The target was a DUF4258 domain-containing protein from Gordonia.

Target sequence: MATRGFWIGEIRASDGVARKLRTKHNLSVEEVRAACVPNQYDRAGWEVDEVHGERLLVETHDAVGWIRVILQPIDVEDGIWQLRTAWRRM

Starting antibody Fv, numbered sequentially along each chain: VH: QVQLVQSGAEVKKPGSSVKVSCKASGGSLNIHGVGWVRQAPGQGLEWVGSVVPLLDLINYARKFQGRVTITADKSSNIAYMELTSLRFEDTAVYYCARDNVDGDGDDDDDDDDYTMVWGQGTTVTVSS VL: QSALTQPPSASGSPGQSVTISCTGTYNDDGGPSIVSWYQQHAGKVPKLMIFETNNRASGVPDRFSGSKSGNTASLTVSGLQAEDEADYYCSSFDGELREAVFGGGTKLTVL

In silico complex, binder last:
């Protein structure tokens, strides 16, 4: 599969996603941003989901542990992404 | 739901190698990945390593670095752990495990089943 | 590499509360920030009980609770029942080595 270029410059999140992360995953959007922006991560790659289309899977970490992040593109050239979910890898 | 089925028990000589498989059904390994954990008889749990197949992201415990290779076949939904230069102390049950957090995104119901799925374990016996 | 120290055994009578500790040693001063707890009955596969220090996994009774103070995480089992007799392991992530680590395990006996 060919690799599509990307970079992570800005992560936007709805109030609903922010609430889900806080209440169900013990994560804040700010923790996700701090672990990913600007262009900070261990590994990232495109995945195609039949329901949601192209999404970026990001594996990153902070001092607490591993964080897995799912991003949907808003503007790939400008590095702007919509946060769909994130959780700490067990 | 997701189930993990591992390959059968192995009896091996010191110095040889073993390759354990872990096949997922009812869900993908590609974004969730797989961790490998072992347990020697009468002993505790010990992390061996992990893989995230979509990313080819692999981590090994330092203890096993150089002797373990973890791989995955994305199309068949199978992960593998190979341990080489086997020693008597490698005798253990080897488990694969996957976190059970749905990666679909926005649906709150996806997170109600926050748990892990474990394979049944593969007994590897190293005996002369 | 960081180590997680658990007492090798713990016991209690039915209805009592038992607390199992998990203390980080040989690591940075903060100890493990996030700890998971696993239960393992004899001859069975492990089961996730607590994730992210104090959140119960799906289907885990509310008599199981987790907490953390300083570099010590704790699993508390209140209203102890016979089926709680098992081995219990804590686990955490070592951010420097990028690896998970387990504590040595605690055998919980219900008297």
């Amino acid at each position: 599969m060919a690799t599509r270029g990307f970079w992570i410059g800005e992560i936007r999140a709805s109030d609903g996603v922010a609430r889900k992360l806080r209440t169900k995953h013990n994560l804040s959007v700010e923790e996700v941003r701090a672990a990913c922006v600007p262009n900070q991560y261990d590994r990232a790659g495109w995945e195609v989901d039949e329901v949601h289309g192209e999404r970026l899977l990001v594996e990153t970490h902070d001092a607490v542990g591993w964080i897995r992040v799912i991003l949907q593109p808003i503007d790939v050239e400008d590095g702007i992404w919509q946060l769909r979910t994130a959780w700490r890898r067990m | 739901q997701v189930q993990l089925v591992q390959s059968g028990a192995e009896v091996k000589k010191p110095g040889s190698s073993v390759k354990v498989s872990c096949k997922a059904s009812g869900g993908s390994l590609n974004i969730h990945g797989v961790g490998w954990v072992r347990q020697a008889p009468g002993q505790g749990l010990e992390w061996v390593g992990s893989v995230v197949p979509l990313l080819d992201l692999i981590n090994y415990a330092r203890k096993f670095q150089g002797r373990v290779t973890i791989t995955a076949d994305k199309s068949s939904n199978i992960a593998y752990m190979e341990l080489t230069s086997l020693r008597f102390e490698d005798t253990a049950v080897y488990y694969c495990a996957r976190d059970n957090v749905d990666g679909d995104g926005d649906d709150d119901d996806d997170d109600d089943d926050y748990t892990m799925v474990w394979g049944q374990g593969t007994t590897v016996t190293v005996s002369s | 590499q960081s180590a997680l120290t658990q007492p090798p055994s713990a016991s209690g009578s039915p209805g009592q509360s038992v607390t199992i500790s998990c203390t980080g040693t040989y690591n940075d001063d903060g100890g493990p920030s996030i700890v998971s707890w696993y239960q393992q009955h004899a001859g069975k596969v492990p089961k996730l009980m607590i994730f992210e220090t104090n959140n119960r996994a799906s289907g885990v009774p509310d008599r199981f609770s987790g907490s953390k103070s300083g570099n010590t995480a704790s699993l508390t089992v209140s209203g102890l029942q016979a089926e709680d007799e098992a081995d219990y392991y804590c686990s955490s992530f070592d951010g420097e080595l990028r690896e998970a680590v387990f504590g040595g395990g605690t055998k919980l006996t219900v008297l």

All structures and shifts in binding were computed, not measured.

## Design 1

The predicted binding verdict for VH L55->Y, VH G105->D and VL F93->L was a decline. VH L55, in CDR-H2, had lain against target R43, A44, G45 and L57, and VL F93, in CDR-L3, against target V64, G65 and W66. VH G105, in CDR-H3, had only grazed the target. The new complex could not be modeled reliably, so the cause remained unknown.

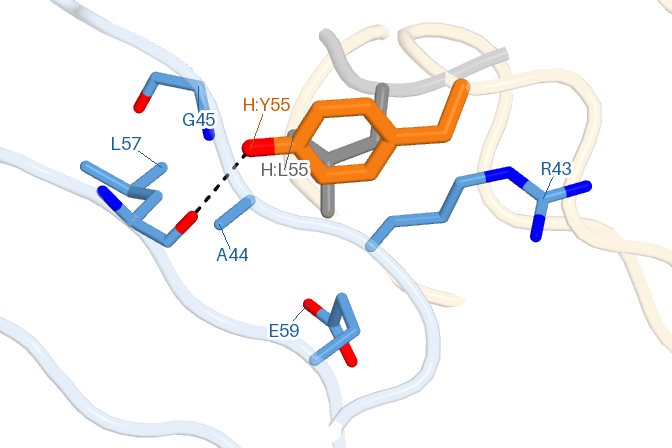
VH L55->Y near target R43, A44, G45, L57 and E59, with the old side chain gray, the new one orange and target residues blue. The close-ups each come from a single predicted structure, whose polar contacts are dashed; the text goes by what most predictions agree on, which may be fewer bonds.

## Design 2

The modeled complex suggested that VH D56->E left binding about level with the baseline. Both residues made a backbone hydrogen bond with target R43, so the length of this CDR-H2 acid seemed to matter little. The change was not kept.

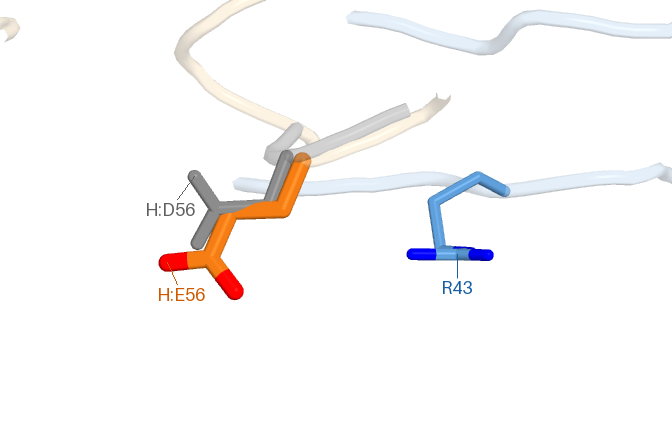
VH D56->E beside target R43.

## Design 3

With VH L55->I, affinity was expected to stay put. Isoleucine still touched target R43, A44 and L57, but lost the contact with G45 and the backbone hydrogen bond to R43. A similarly sized hydrophobic residue apparently served about as well, and leucine was retained.

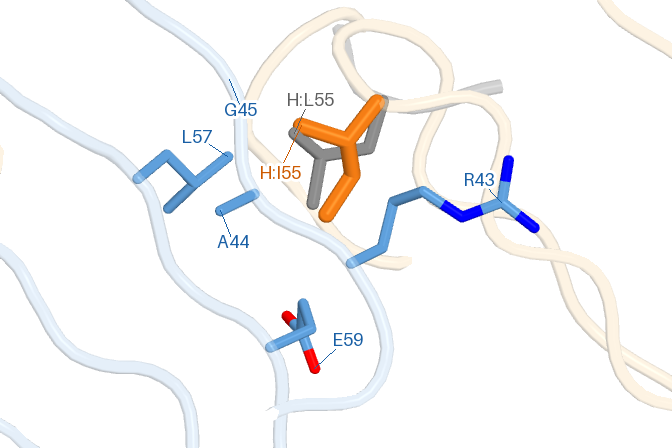
VH L55->I among target R43, A44, G45, L57 and E59.

## Design 4

The variant with VH D104->E, VH T115->K and VL A100->D was predicted to be better able to bind. In CDR-L3, VL A100 had only brushed target W66, whereas aspartate formed a salt bridge with target R89. In CDR-H3, VH E104 gave up the backbone hydrogen bond to target R55 and grazed H52, while VH K115 lost threonine's faint contact with target M90.

The binder also shifted, bringing VH Y114 against target K24 and H25 and breaking the backbone hydrogen bonds from VH I31 and H32 to target R68. The new charge pair may have helped, but no change was tested alone. All three entered the baseline.

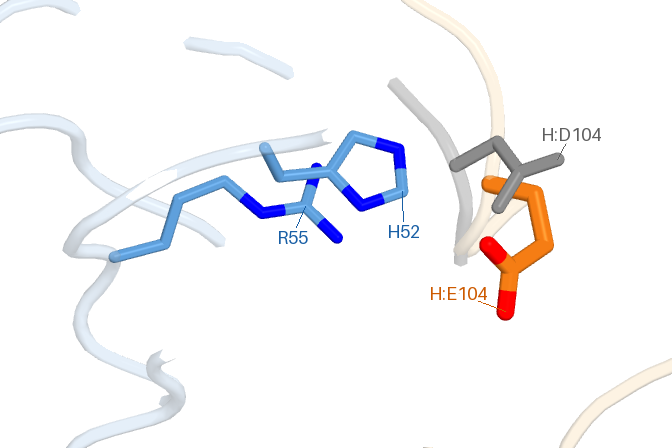
VH D104->E near target H52 and R55.

## Design 5

For VH L57->G with VL F93->P, the computed verdict was weaker binding. Glycine left CDR-H2 with little of leucine's contact with target R43. Proline made no lasting contact where VL F93 had met target W66, R89 and M90. The binder moved, and VL G95 lost its backbone hydrogen bond to target W66. Either loss of nonpolar surface could have contributed.

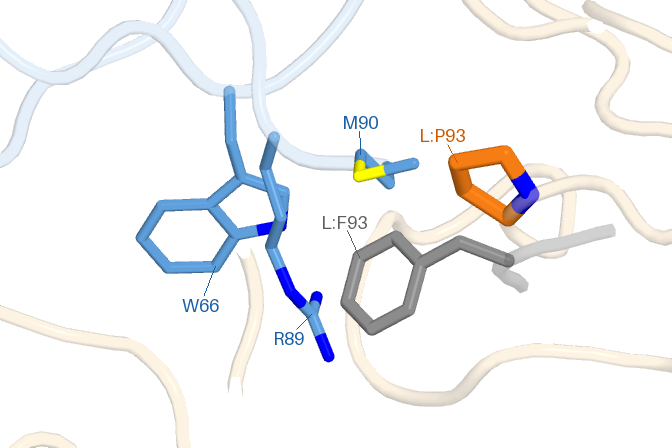
VL F93->P near target W66, R89 and M90.

## Design 6

Modeling indicated that VH L54->I did not appreciably alter binding. Isoleucine preserved this CDR-H2 position's contacts with target W46, E47 and L57 and added G45. The two isomers appeared interchangeable here, and the baseline stood.

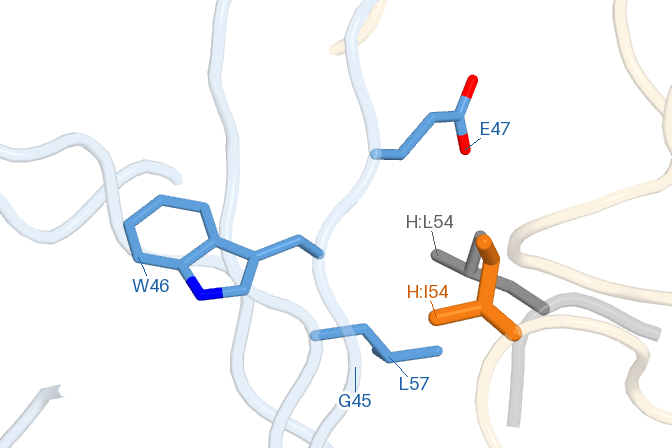
VH L54->I against target G45, W46, E47 and L57.

## Design 7

After VH I31->S, VL F51->L and VL F93->L, predicted affinity decreased. In CDR-H1, serine traded isoleucine's hydrophobic contact with target L57 for a hydrogen bond to E47. VL L93 still reached target W66 but not R89 or M90, and neither residue at VL framework position 51 made a persistent contact. VL R98 also lost its salt bridge with target E59. The smaller side chains may have covered the target less well, although their effects were not separated.

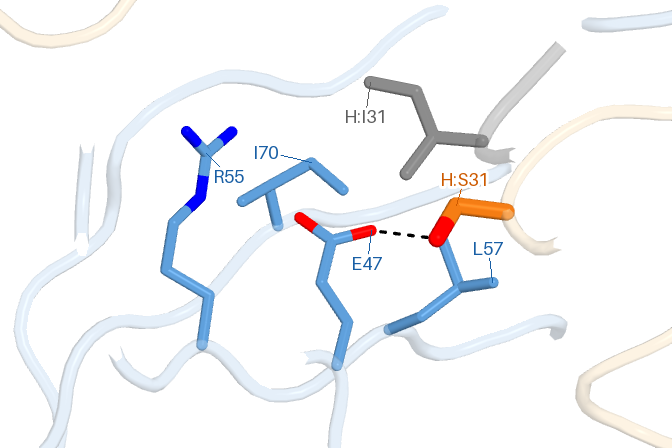
VH I31->S near target E47, R55, L57 and I70.

## Design 8

Together, VH L54->T and VH D108->P were predicted to leave the binder better able to bind. Threonine gave up target W46, touched G45 and L57, and donated a hydrogen bond to E47, which leucine's side chain could not do. VH N30 and I31 also engaged target E47. In CDR-H3, proline rested against target K20, where aspartate had held no stable contact. A polar partner for the target's acid and a stiffer loop were both plausible explanations. Both changes were carried forward.

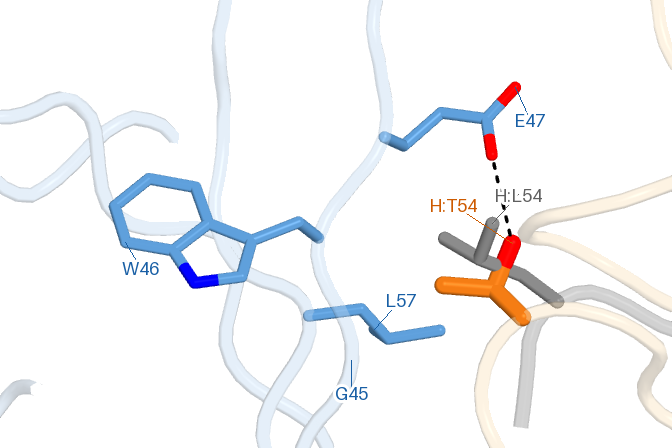
VH L54->T beside target G45, W46, E47 and L57.

## Design 9

The modeled verdict on VH G103->K with VL N55->R was much poorer binding. Lysine, like the CDR-H3 glycine it replaced, only skimmed target K20. In CDR-L2, arginine kept asparagine's hydrogen bond to the backbone of target K24 and also pressed against that residue. Elsewhere, VH N30 lost hold of target E47. Both changes put positive charge near target lysines, so repulsion was a possible cause.

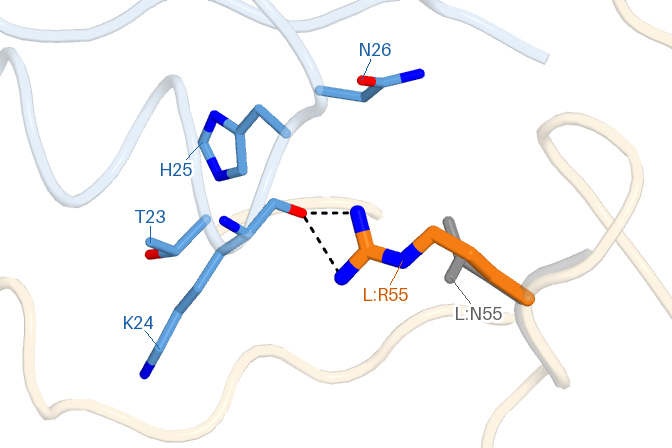
VL N55->R near target T23, K24, H25 and N26, with the old binder overlaid on the new pose.

## Design 10

The model suggested that VH L55->P with VH L57->F loosened binding. Proline retained target R43 and A44, including the backbone hydrogen bond, but exchanged target L57 for E59. Phenylalanine spread from target R43 to D42, E59 and W66. The binder shifted, and VH N30 and I31 no longer nestled against target E47. The broader aromatic contact apparently did not offset the rearrangement.

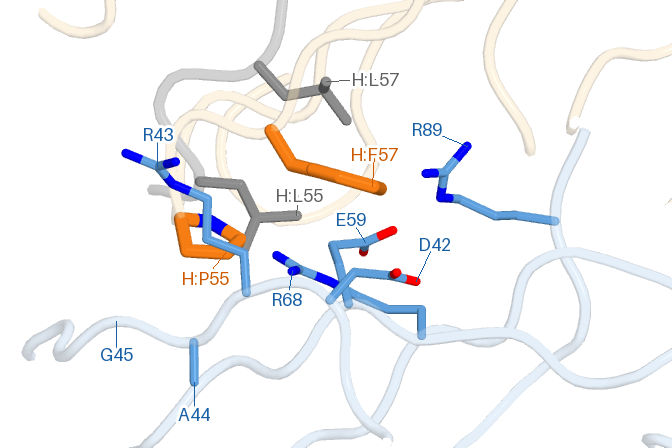
VH L55->P and VH L57->F near target D42, R43, A44, G45, E59, R68 and R89.

## Design 11

With VL E52->L, affinity was expected to fall sharply. The CDR-L2 glutamate had touched target M90, whereas leucine lay against R88, and VH N30 lost its contacts with target E47. These contacts did not readily explain so large an effect. Glutamate had hydrogen-bonded to target N26 or H25 in some earlier models, so this basic, polar region may have favored its carboxylate.

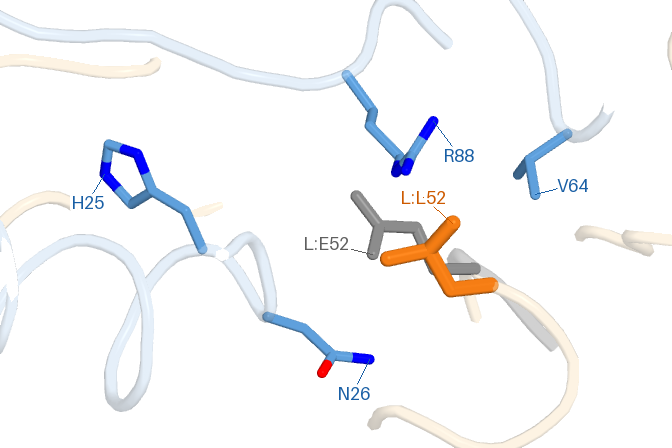
VL E52->L near target H25, N26, V64 and R88, with the old binder overlaid on the new pose.

## Design 12

The variant carrying VH T54->L and VH D102->E was predicted to be less able to bind. Leucine regained target W46, but the hydrogen bonds from VH positions 54 and 30 to target E47 disappeared. In CDR-H3, VH D102 had formed a salt bridge with target K20 and hydrogen bonds with H25 and T85, and glutamate sustained none of them. That site seemed to need the shorter acid as well as its charge, though the simultaneous reversion at VH position 54 prevented firm attribution.

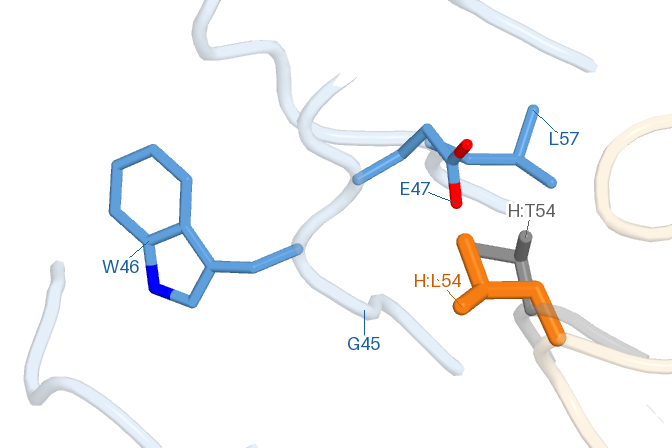
VH T54->L beside target G45, W46, E47 and L57.

## Design 13

For VH S28->T with VH G103->N, the computed verdict was steady binding. CDR-H1 position 28 stayed at the fringe of target E47, and asparagine lost glycine's faint contacts with target K20 and T85. Neither change was kept. The tolerance of a neutral side chain at VH position 103 suggested that glycine was not essential there.

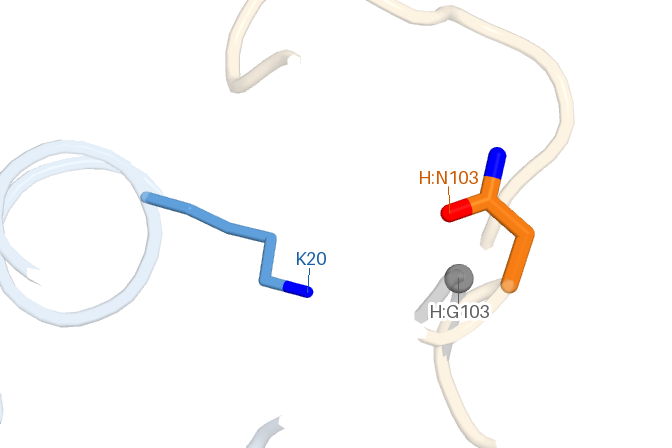
VH G103->N near target K20.

## Design 14

The modeled complex indicated that VH Y114->E tightened binding. The CDR-H3 tyrosine had leaned on target K24 and H25 and hydrogen-bonded to H25, while glutamate merely grazed target H52. The gains lay elsewhere: VH D102 added a salt bridge with target K24, VH E104 settled against target R55, and VH L55 reached target R68. VH D106 lost its salt bridge with target R84. Removing the ring may have let the acidic loop seat better among the target's basic residues. The change joined the baseline.

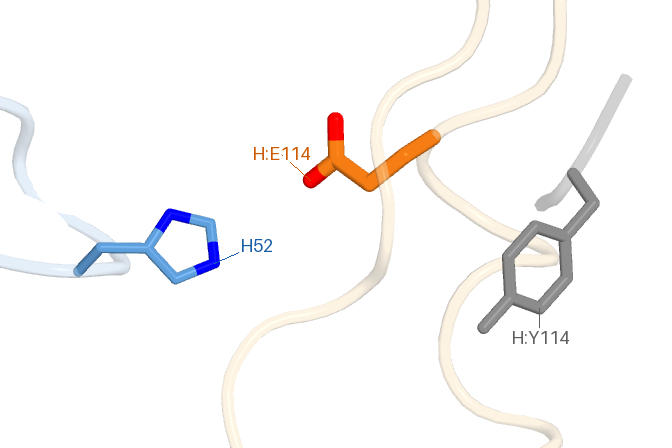
VH Y114->E near target H52, with the old binder overlaid on the new pose.

## Design 15

Given VH T54->I, VL P32->N and VL G95->L, predicted affinity decreased. Isoleucine added contact with target W46 but could not hydrogen-bond to E47. In CDR-L1, asparagine met target V64, where proline had brushed M90. In CDR-L3, leucine lay against target G65 and W66 but forfeited glycine's backbone hydrogen bonds with W66 and M90. The added nonpolar contact apparently failed to repay the lost hydrogen bonds.

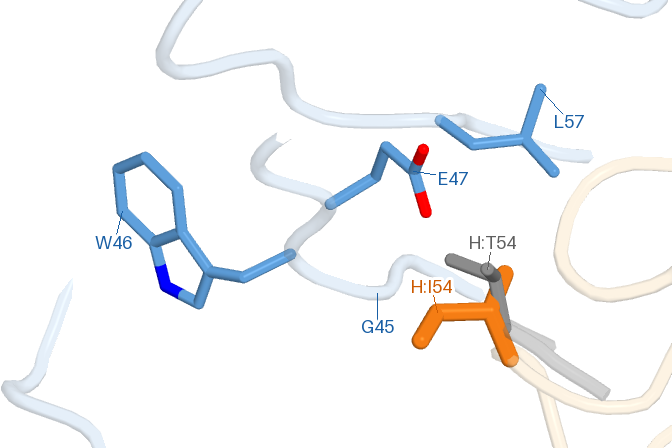
VH T54->I beside target G45, W46, E47 and L57.

## Design 16

The combination of VH V101->L, VH D102->L and VH G105->D was expected to leave the binder less able to bind. VH L101 lost valine's contact with target W87. VH L102 touched W87, but lacked aspartate's salt bridges with target K20 and K24 and hydrogen bonds with H25 and T85. VH D105 rested against target K20 without glycine's backbone hydrogen bonds to K20 and R84. Dismantling this polar network probably accounted for the decline.

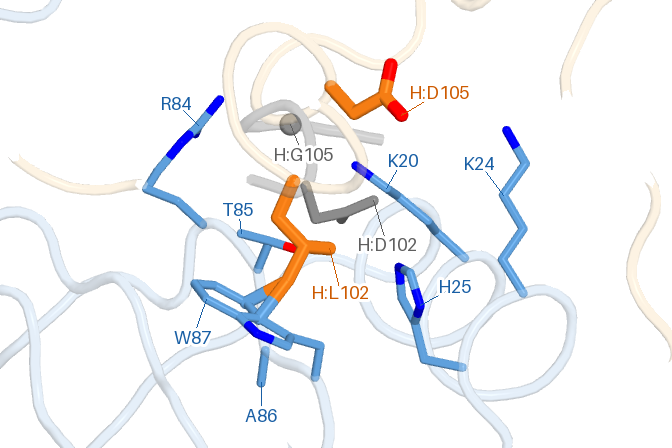
VH D102->L and VH G105->D among target K20, K24, H25, R84, T85, A86 and W87.

## Final design and target preferences

Design 14 was the best overall, with a confidently modeled interface and far stronger predicted binding than the start. It carried VH L54->T, D104->E, D108->P, Y114->E and T115->K, plus VL A100->D.

Final sequence: VH: QVQLVQSGAEVKKPGSSVKVSCKASGGSLNIHGVGWVRQAPGQGLEWVGSVVPTLDLINYARKFQGRVTITADKSSNIAYMELTSLRFEDTAVYYCARDNVDGEGDDPDDDDDEKMVWGQGTTVTVSS VL: QSALTQPPSASGSPGQSVTISCTGTYNDDGGPSIVSWYQQHAGKVPKLMIFETNNRASGVPDRFSGSKSGNTASLTVSGLQAEDEADYYCSSFDGELREDVFGGGTKLTVL

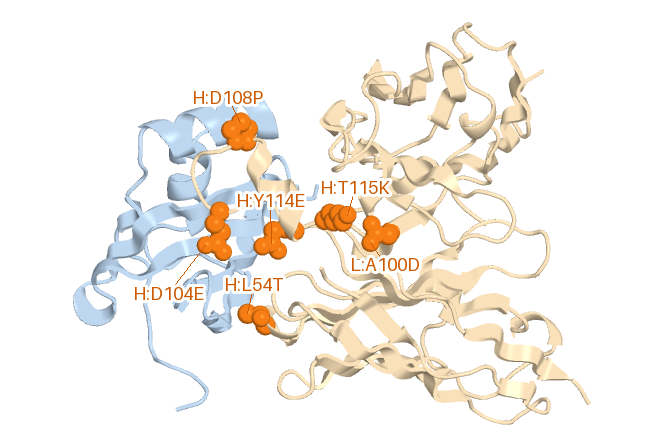
The final complex, with the target pale blue, the binder pale orange and side chains differing from the start as orange spheres.

The predictions favored an acidic CDR-H3 against the target's basic residues. In the final model, the short acid VH D102 engaged target K20, K24, H25 and T85, while VH E104 paired with target R55 and R84. VH G105 supplied backbone hydrogen bonds, VH V101 covered target W87, and glutamate outperformed tyrosine at VH position 114.

Along the target's strands, the predictions favored hydrogen-bond donors, VH N30 and T54, facing target E47. Beside them sat medium aliphatic residues at VH positions 31, 55 and 57, covering target L57 and R43. The favored light chain kept aromatic VL F93 against target W66, R89 and M90, VL G95 for backbone bonding, VL R98 opposite target E59, and acidic VL E52 at target H25.

The clearest substitution to avoid was leucine at VL position 52. Predicted binding also suffered in designs that added positive charge near target K20 and K24, replaced VH D102, VH G105 or VL F93, or removed the VH T54 hydroxyl, although those changes were only tested in combination with others.